# A minibinder against a Latilactobacillus acetyltransferase

The starting design is a 78-residue minibinder that lays two helices and their connecting loop against an acetyltransferase family protein from Latilactobacillus. All structures and binding effects described here are calculated, not measured.

Target: MQTSVIDIRPAQAADARAYLCFLKAVAKETRYVALPAELATLTPLFTEFLIASILESQQDVLLLAFDQQQIVGAIRVNSPTEQGLTHISEVSIAVLKAKWHRGIGSDLMAHLLASVREIGNPRRLELTVQARNHRAIALYKRFGFVTEAQLAAGFYAPETGYIPVVQMCQLMNMDEEI

Starting design: RDEMERALANLGNLSNYASFMRVYRYMKRELKEAIREAERSGAPPSTVRRLKRYLREADQVYEDWMRRRFGDGWRAME

The binder's M4, A7, L11, L14, V23, Y26 and M27 gather around a target helix carrying F46 and F49. Binder N10 hydrogen-bonds to target T41 and T43, while binder R22 and R29 form salt bridges with target D60 and E56, respectively. Each variant carries one binder mutation and is compared with the working design, the best so far.

## The phenylalanine face and its surroundings

What does M27V do in the binder's second helix?

Prediction: It is expected to reduce affinity greatly. M27 rests against target F46 and F49, and with valine the binder has no reliable modelled placement. The shorter, branched side chain probably cannot reach both rings.

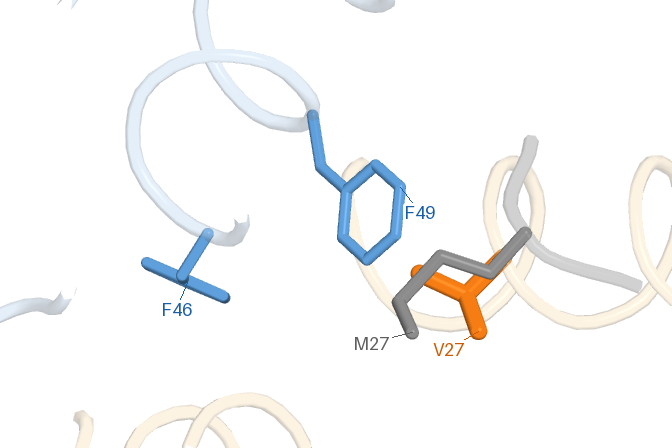
M27V beside target F46 and F49, with the old side chain gray, the new one orange and target residues blue. The close-ups each come from a single predicted structure, whose polar contacts are dashed; a bond that most other predictions lack is treated as absent in the text.

How does S15Y fare in the binder's loop?

Prediction: A large drop in affinity is expected. Serine only grazes target E38, and the variant cannot be placed with confidence. A bulky ring may not fit here.

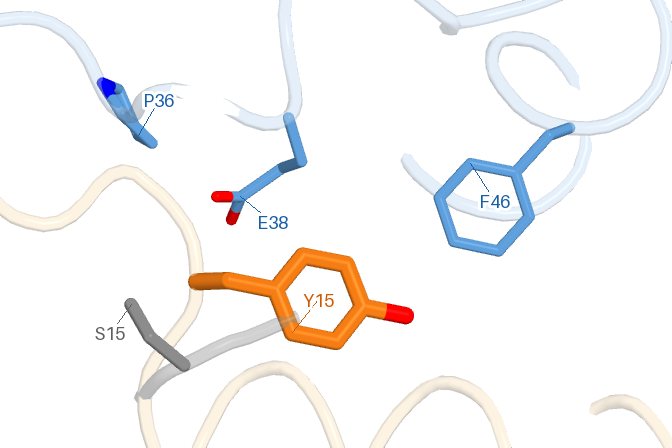
S15Y laid onto the earlier design's pose, with target P36, E38 and F46.

What follows from Y26H in the second helix?

Prediction: Affinity is expected to fall sharply. Y26 lies across target F49, A52, S53 and E56, whereas histidine leaves the binding position uncertain. Its smaller, more polar ring is probably a poor cover for this surface.

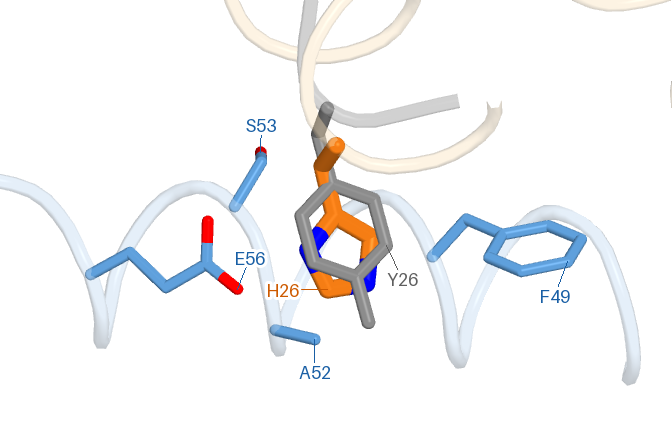
Y26H with target F49, A52, S53 and E56.

## The binder's loop and its flanks

What is the effect of S19L, early in the second helix?

Prediction: It is expected to reduce affinity. Serine brushes target R76 and N78; leucine leans on R76, and the binder adopts a different pose. A larger, nonpolar side chain seems ill suited to these polar strand residues.

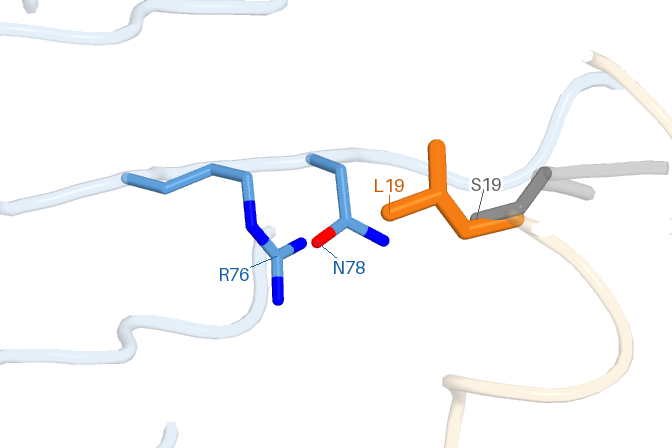
S19L with target R76 and N78.

How does N13H compare, at the end of the first helix?

Prediction: Affinity is expected to stay about the same. Both side chains merely skim target E38 and T41. Binder S19 gains a hydrogen bond to target N78, without a clear overall benefit.

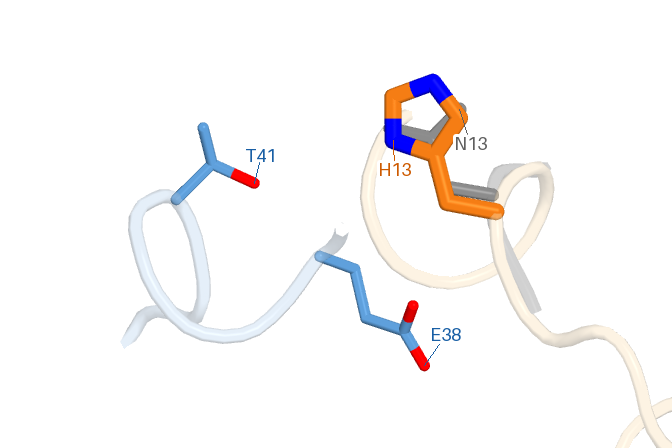
N13H with target E38 and T41.

What happens with L14K in the loop?

Prediction: The mutation is expected to reduce affinity substantially. Leucine sits against target F46. In the variant's different pose, lysine instead meets target E90 and forms a salt bridge with E126, which apparently cannot make up for the original hydrophobic fit.

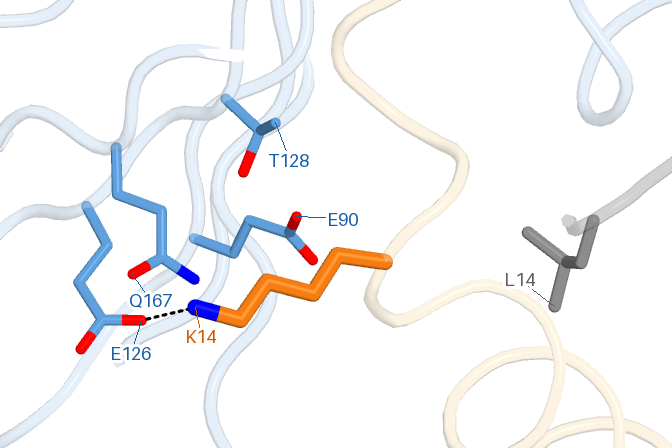
L14K with target E90, E126, T128 and Q167, the old binder laid onto the new pose.

What does R22E do in the second helix?

Prediction: Lower affinity is expected. Arginine hydrogen-bonds to target S53 and N78 and pairs with D60, though it lies near the positive R76. Glutamate loses these bonds and probably repels D60. The pose shifts, and binder A18 leaves target P80.

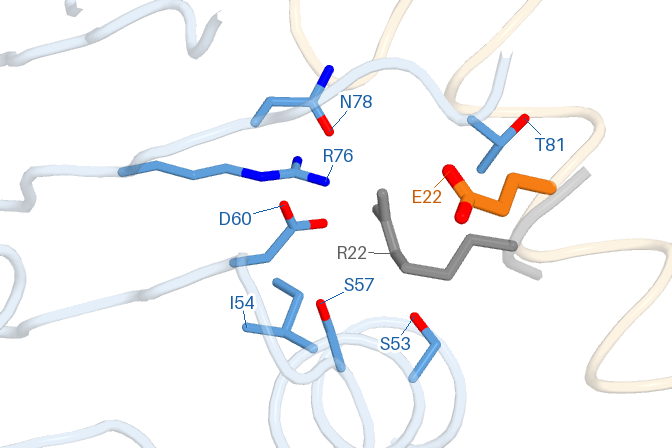
R22E with target S53, D60, R76 and N78.

## Along the two helices

How does the first helix respond to N10L?

Prediction: Affinity is expected to drop steeply. Asparagine touches target L42 and F46 and hydrogen-bonds to T43 and the T41 and T43 backbone. With leucine, no dependable pose emerges. It may lose those bonds without offering enough contact in exchange.

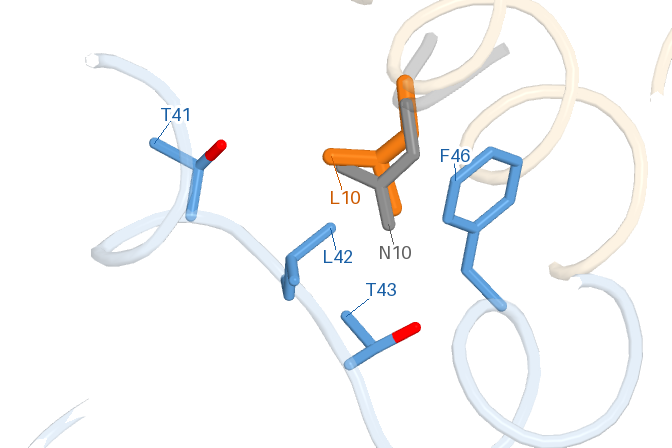
N10L with target T41, L42, T43 and F46.

What about M27E?

Prediction: It is expected to reduce affinity greatly. Glutamate puts a charge where methionine meets target F46 and F49, and the binder's placement becomes uncertain. Together with valine, this suggests a need for both length and nonpolar character.

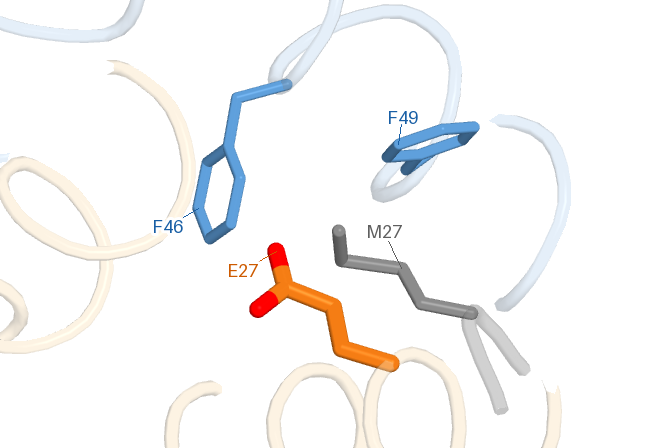
M27E with target F46 and F49.

What does A18P do near the start of the second helix?

Prediction: A loss of affinity is expected. Alanine touches target P80, and proline adds S79, but binder Y26 loses contact with target S53. Binder E30 also leaves the like-charged target E56. The rigid ring may alter how the helix sits.

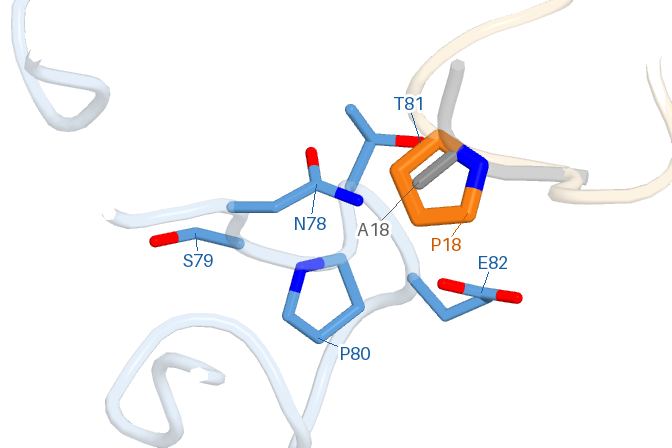
A18P with target S79 and P80.

How does Y26F compare?

Prediction: It is expected to reduce affinity. Phenylalanine keeps tyrosine's contacts with target F49, A52, S53 and E56, so these do not explain the loss. Given the histidine result, both the larger ring and its hydroxyl may matter.

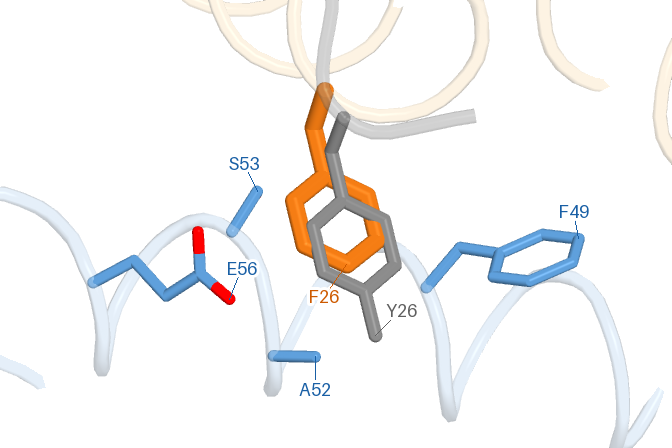
Y26F with target F49, A52, S53 and E56.

What comes of N10E?

Prediction: Affinity is expected to decline. Glutamate keeps the hydrogen bonds to target T43 and the contacts with L42 and F46, but loses the bond to the T41 backbone. Unlike asparagine, it cannot normally donate a side-chain hydrogen bond, and its charge may be unwelcome beside F46.

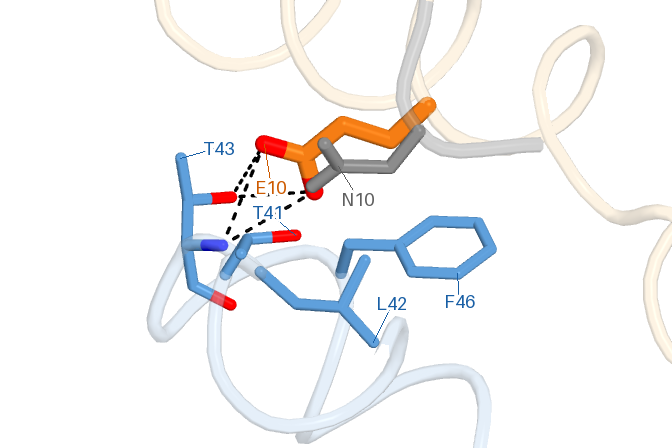
N10E with target T41, L42, T43 and F46.

What is the effect of R6H in the first helix?

Prediction: Reduced affinity is expected, although both side chains touch target T43. Elsewhere, binder Y17 loses contact with target E82, and binder E30 moves away from target E56. The local contacts offer no clear explanation.

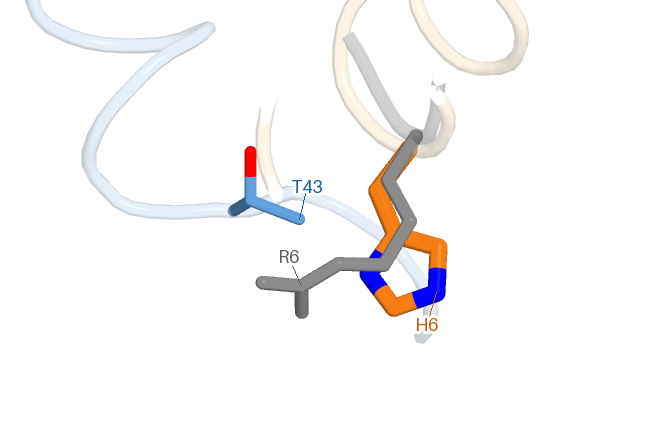
R6H with target T43.

## The edges of the interface

What does S19T do opposite the target's strand?

Prediction: It is expected to enhance affinity. Where serine scarcely reaches target R76 and N78, threonine hydrogen-bonds to both, and binder S15 gains a hydrogen bond to target E38. Threonine keeps the hydroxyl that leucine lacks, and its methyl group may help orient it. S19T joins the working design.

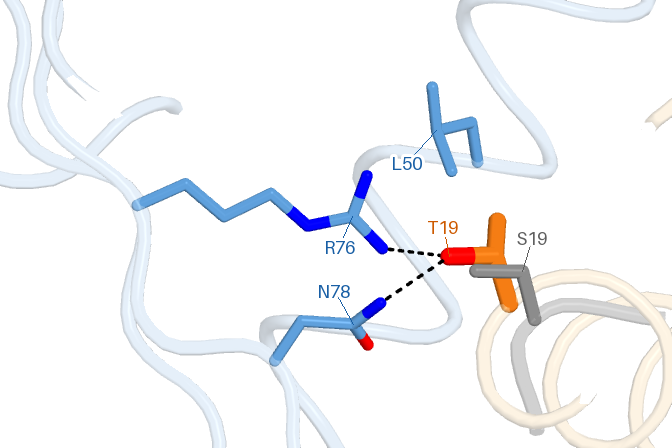
S19T with target L50, R76 and N78.

How does N10Y fare alongside T19?

Prediction: Little change in affinity is expected. Tyrosine gives up asparagine's hydrogen bonds to target T43 but spreads over E38 and T41 as well as L42 and F46. Binder S15 loses its bond to target E38. Broader contact may offset the lost bonds in a way leucine cannot. The working design keeps N10.

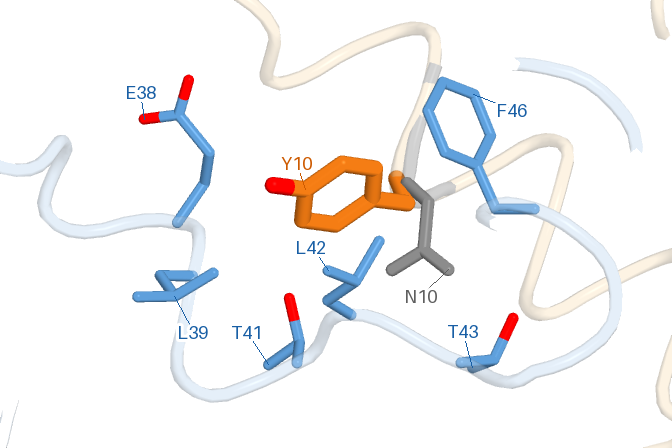
N10Y with target E38, T41, L42, T43 and F46.

What follows from E3V, near the start of the first helix?

Prediction: It is expected to reduce affinity. Glutamate only brushes target L45, while valine sits against it. The added contact does not explain the loss, though valine's lower tendency to form helices could contribute.

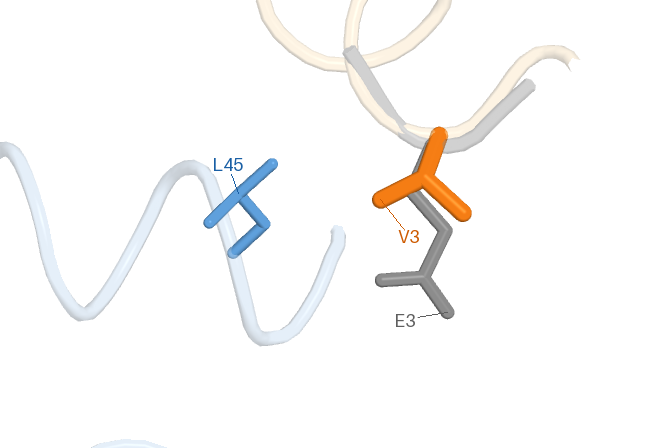
E3V with target L45.

How does A18R compare?

Prediction: Affinity is expected to fall. In the working design, alanine lightly touches target N78, S79 and P80. Arginine presses against them and hydrogen-bonds to the N78 backbone, but binder N10 loses a hydrogen bond to target T43. As with proline, extra contact here may disturb the fit elsewhere.

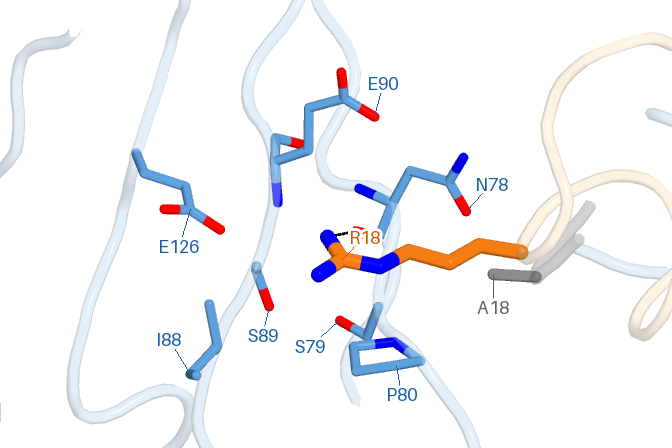
A18R with target N78, S79 and P80.

What does R22K do?

Prediction: The mutation is expected to enhance affinity. In the working design, arginine touches target S53, pairs with D60 and hydrogen-bonds to S57 and the S79 backbone. Lysine keeps the D60 and S79 bonds, trading S53 and S57 for an N78 hydrogen bond and contact with D60 and T81. Binder Y26 loses contact with target E56. The compact positive tip may fit this site better, and R22K is carried forward.

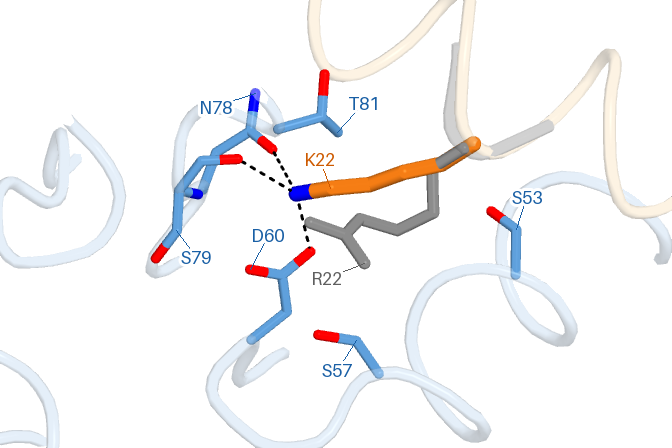
R22K with target S53, S57, D60, N78, S79 and T81.

## The whole interface

The best design combines S19T and R22K. It is expected to have much higher affinity than the starting design, and its interface is modelled with confidence.

Final design: RDEMERALANLGNLSNYATFMKVYRYMKRELKEAIREAERSGAPPSTVRRLKRYLREADQVYEDWMRRRFGDGWRAME

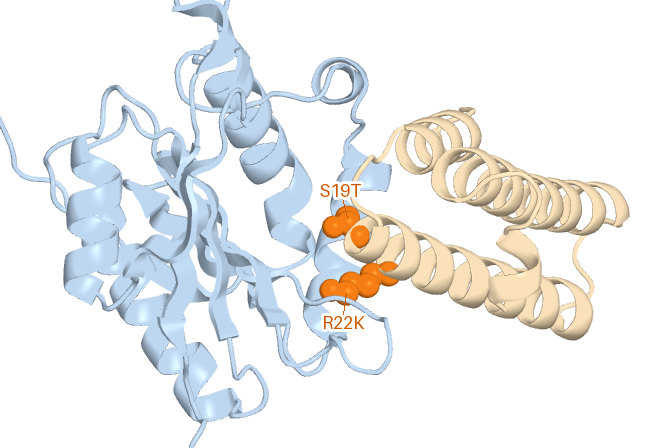
The final complex, with the target pale blue, the binder pale orange and the side chains that differ from the start as orange spheres.

The predictions favor a hydrophobic cover for target F46 and F49, with leucine at binder position 14, tyrosine at 26 and methionine at 27. Binder M4, A7 and V23 also contribute contacts but were not varied. At position 10, asparagine bonds to target T41 and T43, and tyrosine does about as well through broader contact.

On the polar side, the predictions favor threonine's small hydroxyl-bearing side chain at binder 19, facing target R76 and N78, and positive lysine at 22, facing D60. They also favor keeping binder S15 and A18 small and retaining E3 and R6, while position 13 tolerates histidine. They argue against charges beside the target's phenylalanines, a negative side chain near D60, and leucine at binder 10 or 19.